# A nanobody against a Clostridium tetratricopeptide repeat protein

The surface covered by this nanobody was a set of helices and adjoining loops on a tetratricopeptide repeat protein from Clostridium. It mixed aliphatic and aromatic side chains with charged ones, including a short run of aspartates.

Target sequence: MLYKFSVTAKVLLEKTLNKSNINHLDDDIIFLLASSYEANGSKTKATENYDKYILNYNEGSYIQEAYYRAALLYKDININKGKEYANKIIINYPNSIYNNNYVKEIMKL

Starting nanobody: EVQLVESGGGLVQAGGSLRLSCVASGITISSRLMAWYRQPPGNERDWVATILRRHTLYADSVKGRFTVSRDNAKNTLYLQMNSLEPEDTATYYCWDLFADIWGQGTLVTVSS

All structures and binding changes described here were computed, and none was measured. Each variant was made from, and compared with, the best design at that point, called the parent. Mutations always refer to the binder, and numbering runs sequentially along each chain rather than following an antibody scheme.

## The patch around target Phe31 and Tyr62

Leu52Thr, in CDR2, was predicted to leave binding about the same. Leucine had packed against target Asp28, Leu32 and Tyr62. Threonine kept only Asp28 but added a hydrogen bond to it, while the backbone of binder Phe98 gained one to target Tyr98. The polar gains may have offset the lost packing, and the parent was retained.

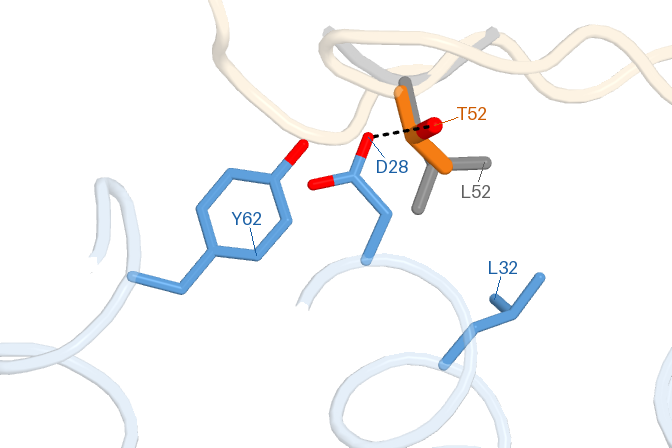
Leu52Thr beside target Asp28, Leu32 and Tyr62, with the old side chain in gray, the new one in orange and target residues in blue. Dashes in these pictures mark polar contacts in a single prediction; the text counts only contacts that most of the models share.

Combining Leu52Thr with Phe98Ala, in CDR3, was predicted to impair binding greatly. The parent's Phe98 had rested on target Phe31, Tyr62 and Glu65, and the variant could not be placed reliably on the target. Since threonine alone had been tolerated, suspicion fell on the loss of the ring.

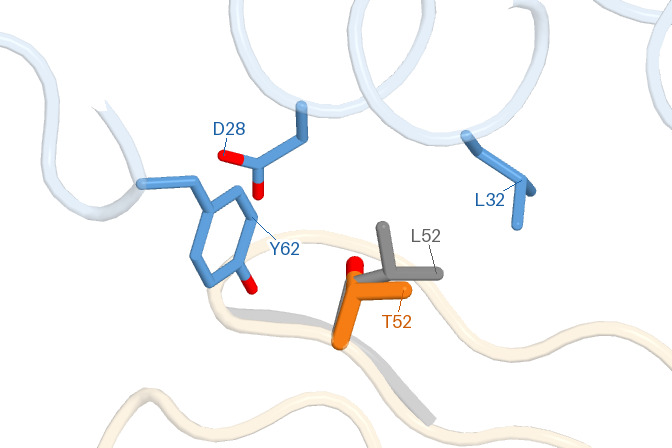
Leu52Thr with target Asp28, Leu32 and Tyr62, the variant overlaid on the parent's pose.

Ser31Thr, in CDR1, made little difference to predicted binding and was not kept. This position hydrogen-bonded to target Tyr62 through the backbone, a link that survived the added methyl group. New contacts from binder His55 to target Lys19 and from binder Asp100 to target Leu2 brought no evident benefit.

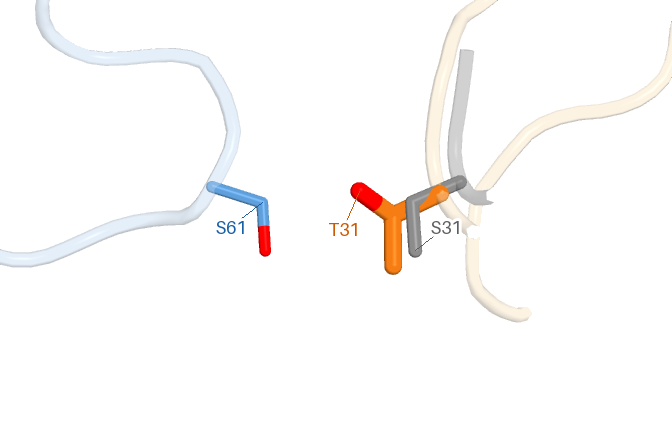
Ser31Thr near target Ser61.

Leu97Gly and Phe98Tyr together were predicted to impair binding severely. Both original CDR3 residues had packed on target Phe31, and no dependable binding mode emerged without them. Glycine removes a side chain and loosens the loop, while tyrosine adds a hydroxyl that needs room and a partner. Either could have been responsible.

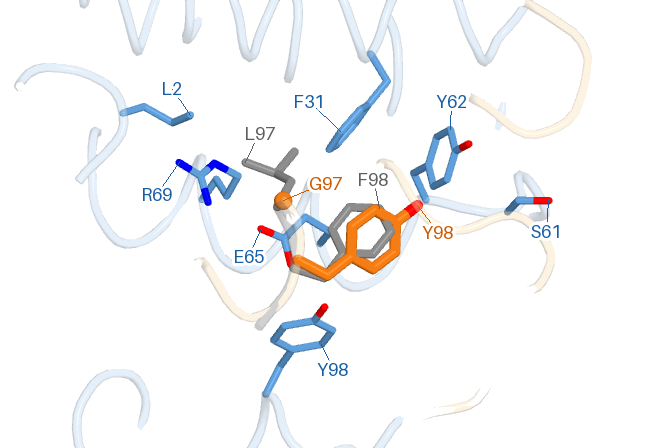
Leu97Gly and Phe98Tyr overlaid on the parent's pose, with target residues including Phe31, Tyr62 and Glu65.

## The acidic stretch and its neighbors

The pair Leu33Phe and Arg54Lys was predicted to impair binding greatly. Leu33, in CDR1, had leaned on target Phe31. Arg54, in CDR2, had formed salt bridges with target Asp26 and Asp27 and a backbone hydrogen bond to Asp28. The variant's placement was uncertain, but because lysine preserves the charge, crowding by the new ring was a plausible cause.

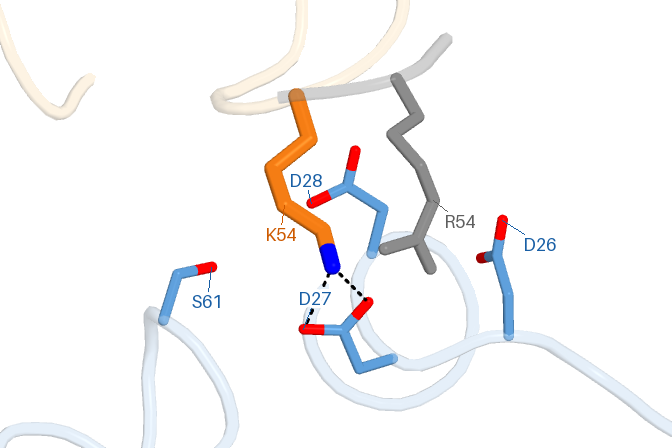
Arg54Lys with target Asp26, Asp27, Asp28 and Ser61.

On its own, Phe98Ala was also predicted to impair binding sharply, leaving no credible complex. A methyl group could not span target Phe31, Tyr62 and Glu65 as the ring had. This mutation was enough to account for the earlier result with Leu52Thr, and suggested that this parent relied on the ring.

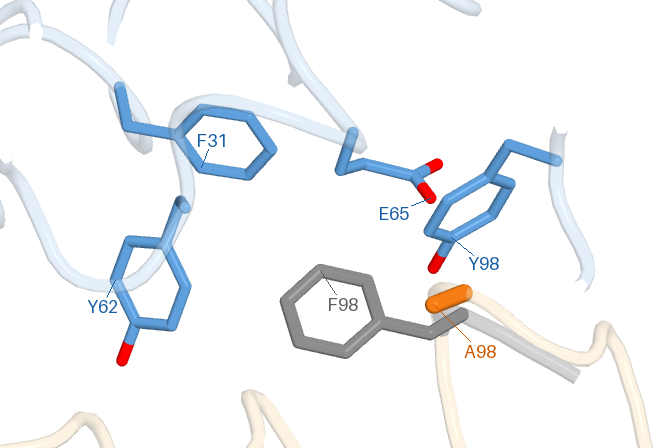
Phe98Ala overlaid on the parent's pose, with target Phe31, Tyr62, Glu65 and Tyr98.

Leu52Arg was predicted to impair binding strongly, and the binder found no settled position. Although target Asp28 offered an opposite charge, the site was also lined by target Leu32 and Tyr62. A space that took leucine or threonine was probably too confined for a long, charged side chain.

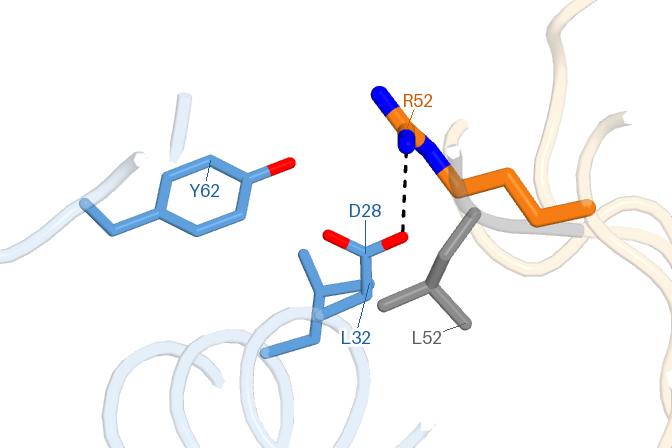
Leu52Arg among target Asp28, Leu32 and Tyr62.

A large loss of binding was predicted for Arg54Tyr, whose placement was likewise unreliable. Tyrosine could not replace the salt bridges to target Asp26 and Asp27, and a rigid, neutral ring seemed a poor match for this acidic stretch.

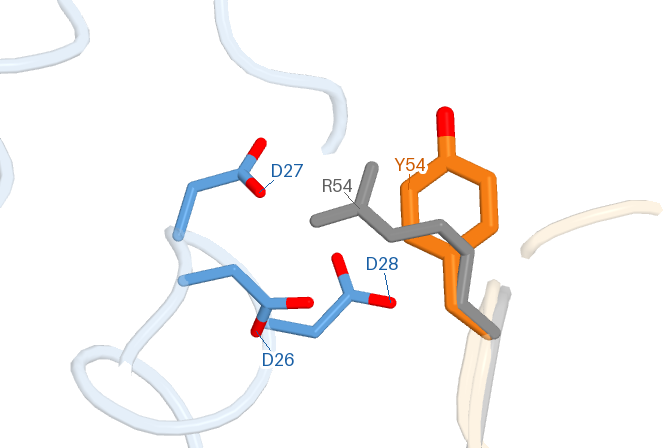
Arg54Tyr overlaid on the parent's pose, beside target Asp26, Asp27 and Asp28.

Phe98Ile was predicted to impair binding greatly, with no convincing fit to the target. Isoleucine is hydrophobic, but it is branched and shorter than phenylalanine. In this parent, the contact with target Phe31, Tyr62 and Glu65 apparently depended on shape as well as hydrophobicity.

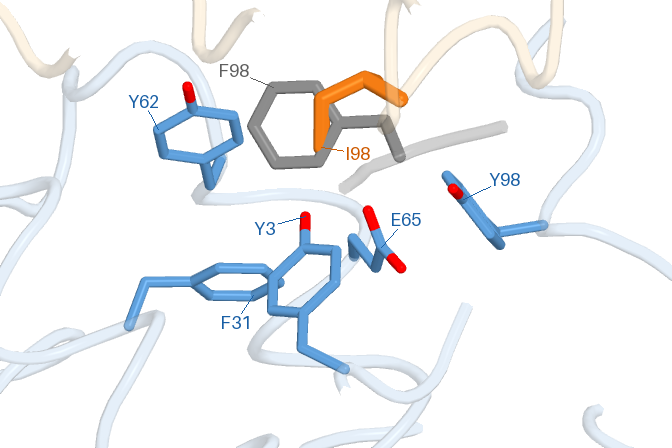
Phe98Ile with target Tyr3, Phe31, Tyr62, Glu65 and Tyr98.

With Arg32His in CDR1 and Tyr58Gln in CDR2, predicted binding was essentially unchanged. Old and new side chains only grazed the target, position 32 at Tyr62 and position 58 at Lys15, which probably explained the tolerance. Binder Arg54 lost its packing on target Asp26, and the starting design remained the parent.

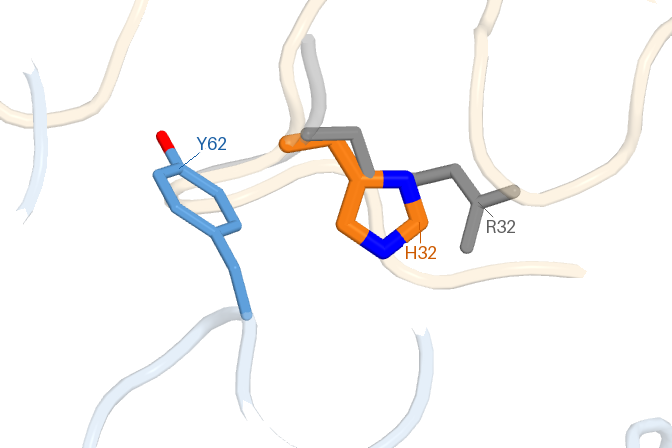
Arg32His next to target Tyr62.

## The surface from target Tyr98 to the first helix

Ala99Leu, in CDR3, was predicted to improve binding. Alanine had made no lasting contact, whereas leucine reached target Tyr68, Ile97 and Tyr98, a hydrophobic group well suited to it. The binder shifted, so that its Leu97 packed on target Ser35 and its Phe98 backbone hydrogen-bonded to target Arg69. In the framework, Tyr37 lost target Thr8, and Trp47 lost Thr8 and Leu12. The new CDR3 contacts appeared to outweigh these losses, and the variant became the parent.

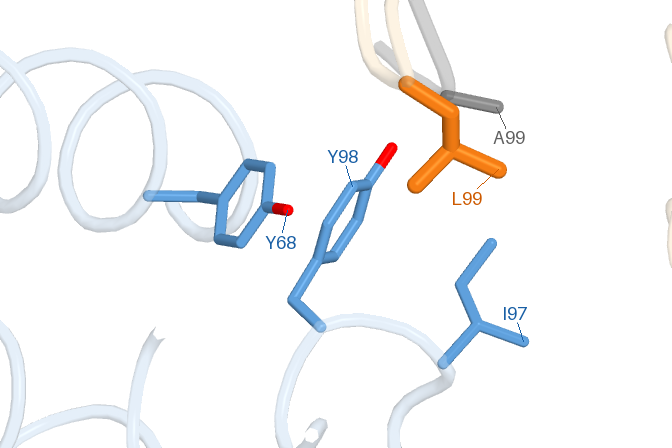
Ala99Leu with target Tyr68, Ile97 and Tyr98, the previous binder overlaid on the new pose.

Arg32Gln with Leu33Trp was predicted to impair binding heavily. In the shifted parent, Arg32 hydrogen-bonded to target Tyr98, and Leu33 still packed on target Phe31. The variant gave no trustworthy structure of the complex. Tryptophan may have been too bulky, as suspected for phenylalanine at position 33, but the loss of arginine could also have mattered.

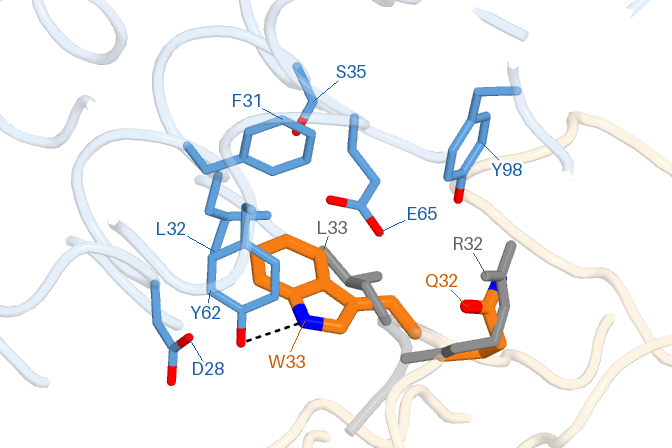
Arg32Gln and Leu33Trp with target residues including Phe31, Leu32, Glu65 and Tyr98.

Leu57Ser, in CDR2, was predicted to impair binding greatly and left the binder's position in doubt. Leucine had covered target Val11 and Leu32, a nonpolar spot that a small, polar serine was unlikely to fill.

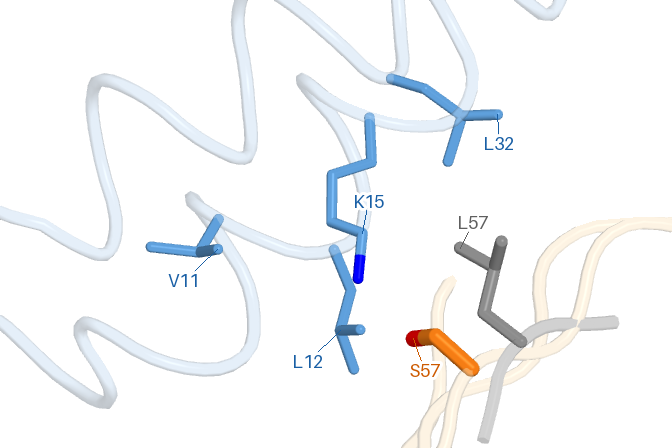
Leu57Ser facing target Val11, Leu12, Lys15 and Leu32.

Leu99Lys was predicted to impair binding by a wide margin. Lysine kept target Ile97 but lost Tyr68 and Tyr98, suggesting that a charged tip did not suit this hydrophobic patch. The binder moved again, breaking the contacts of its Arg32, Leu52 and Arg53 with target Tyr98, Tyr62 and Ser61, respectively.

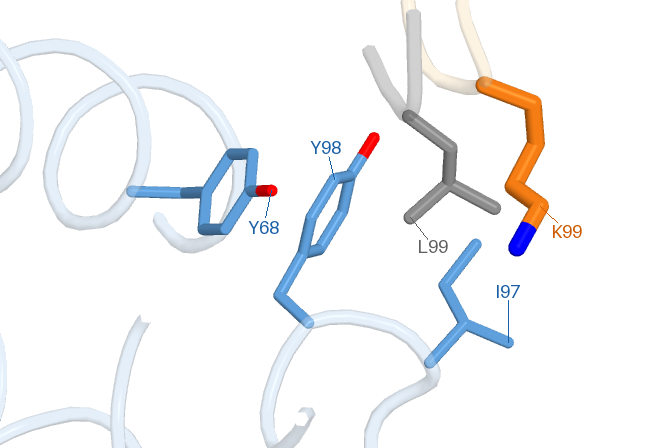
Leu99Lys with target Tyr68, Ile97 and Tyr98.

## CDR3 and CDR2 along the helix from target Asp28 to Ser35

Leu97Gln was predicted to improve binding greatly. Leucine had simply rested against target Ser35, while glutamine hydrogen-bonded to that residue's backbone. An amide of similar size probably made better use of this polar spot, and the mutation was carried forward.

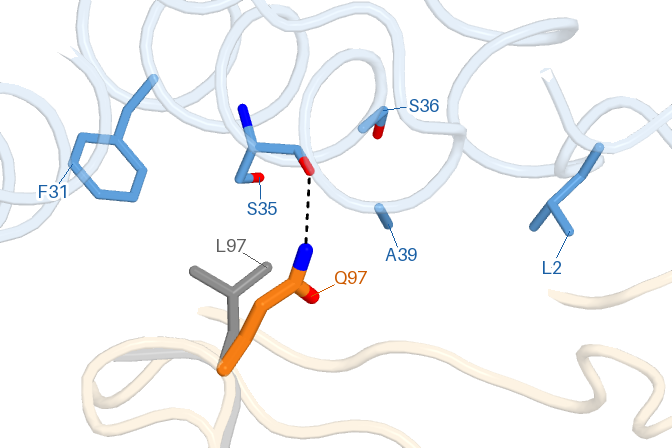
Leu97Gln with target Leu2, Phe31, Ser35, Ser36 and Ala39.

Leu52Thr and Phe98Ala, applied together to this new parent, were predicted to improve binding, and both were kept. Thr52 hydrogen-bonded to target Asp28 and stayed on Leu32, though it left Tyr62. Ala98 gave up target Phe31 and Tyr62 but retained Glu65, Tyr98 and the backbone bond to Arg69.

Elsewhere, binder Arg32 gained a salt bridge to target Glu65. Binder Arg53 exchanged packing on target Asp28 for a backbone hydrogen bond, binder Arg54 packed on that aspartate, and binder Leu99 lost target Tyr68. Neither mutation was tested alone on this parent, so the gain belonged to the pair. The same pair had been strongly unfavorable in the starting design, which suggested that Gln97 and Leu99 now held CDR3 well enough to make the ring dispensable.

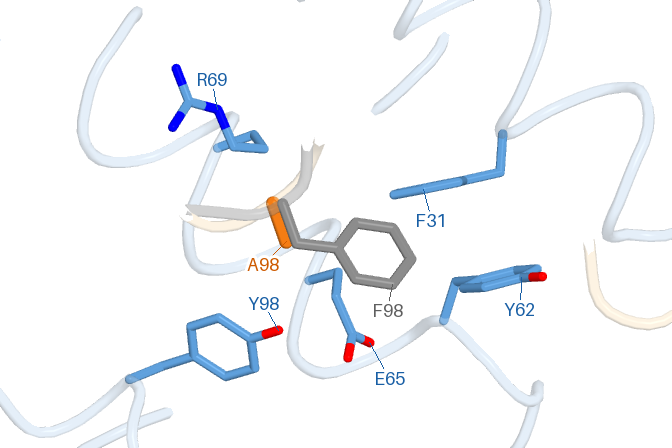
Phe98Ala with target Phe31, Tyr62, Glu65, Arg69 and Tyr98.

Arg54Lys alone had no appreciable effect on predicted binding and was not adopted. Lysine preserved the backbone bond and packing at target Asp28 and added a salt bridge to Asp26, while binder Arg45 and Trp102 picked up target Tyr3. These added contacts did not translate into a gain. The result pointed toward Leu33Phe as the problem in the earlier pair, although the parents differed.

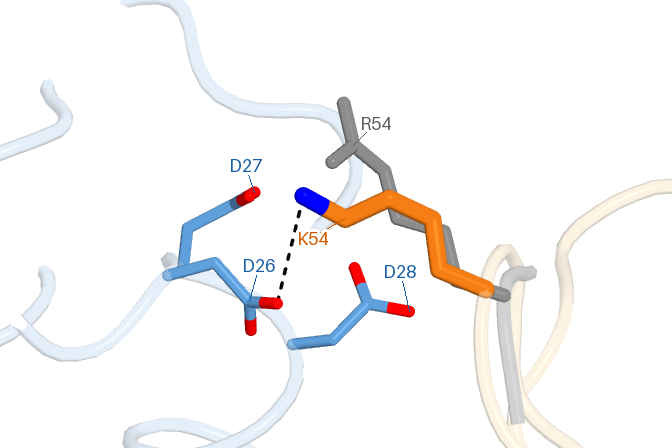
Arg54Lys beside target Asp26, Asp27 and Asp28.

## The resulting interface

The best design carried Leu52Thr, Leu97Gln, Phe98Ala and Ala99Leu. It was predicted to bind far better than the starting nanobody, with a confidently modelled interface.

Final nanobody: EVQLVESGGGLVQAGGSLRLSCVASGITISSRLMAWYRQPPGNERDWVATITRRHTLYADSVKGRFTVSRDNAKNTLYLQMNSLEPEDTATYYCWDQALDIWGQGTLVTVSS

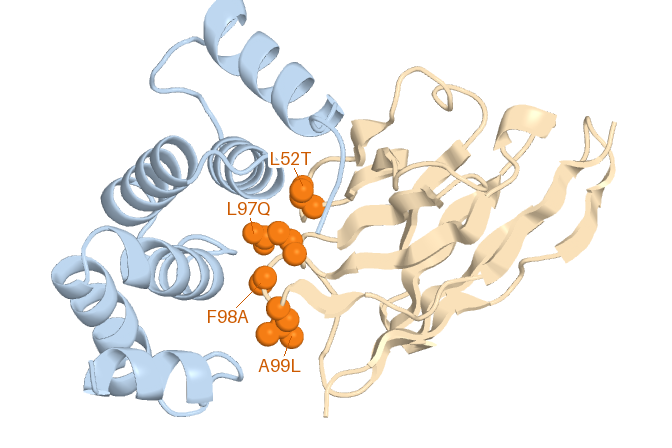
The whole final complex, with the target in pale blue, the binder in pale orange and side chains that differ from the start as orange spheres.

In CDR3, the predictions favored a hydrophobic residue at binder position 99, against target Tyr98, and a glutamine at 97. In the final model that glutamine packed on target Phe31 and Ser35 and hydrogen-bonded to Tyr50. Position 98 preferred phenylalanine in the starting pose, and alanine was favorable only alongside Thr52, Gln97 and Leu99.

In CDR2, the predictions favored leucine or threonine at 52, a basic residue at 54 beside the target's aspartates, and leucine at 57 over target Leu32. Binder Arg53 and His55 added hydrogen bonds along this edge, though neither was varied. In CDR1, Leu33 covered target Phe31 and Leu32, and Arg32 reached target Glu65 and Tyr98.

The changes to avoid, by these predictions, were a long charged side chain at 52 or 99, tyrosine at 54, serine at 57 and, less certainly, an aromatic ring at 33.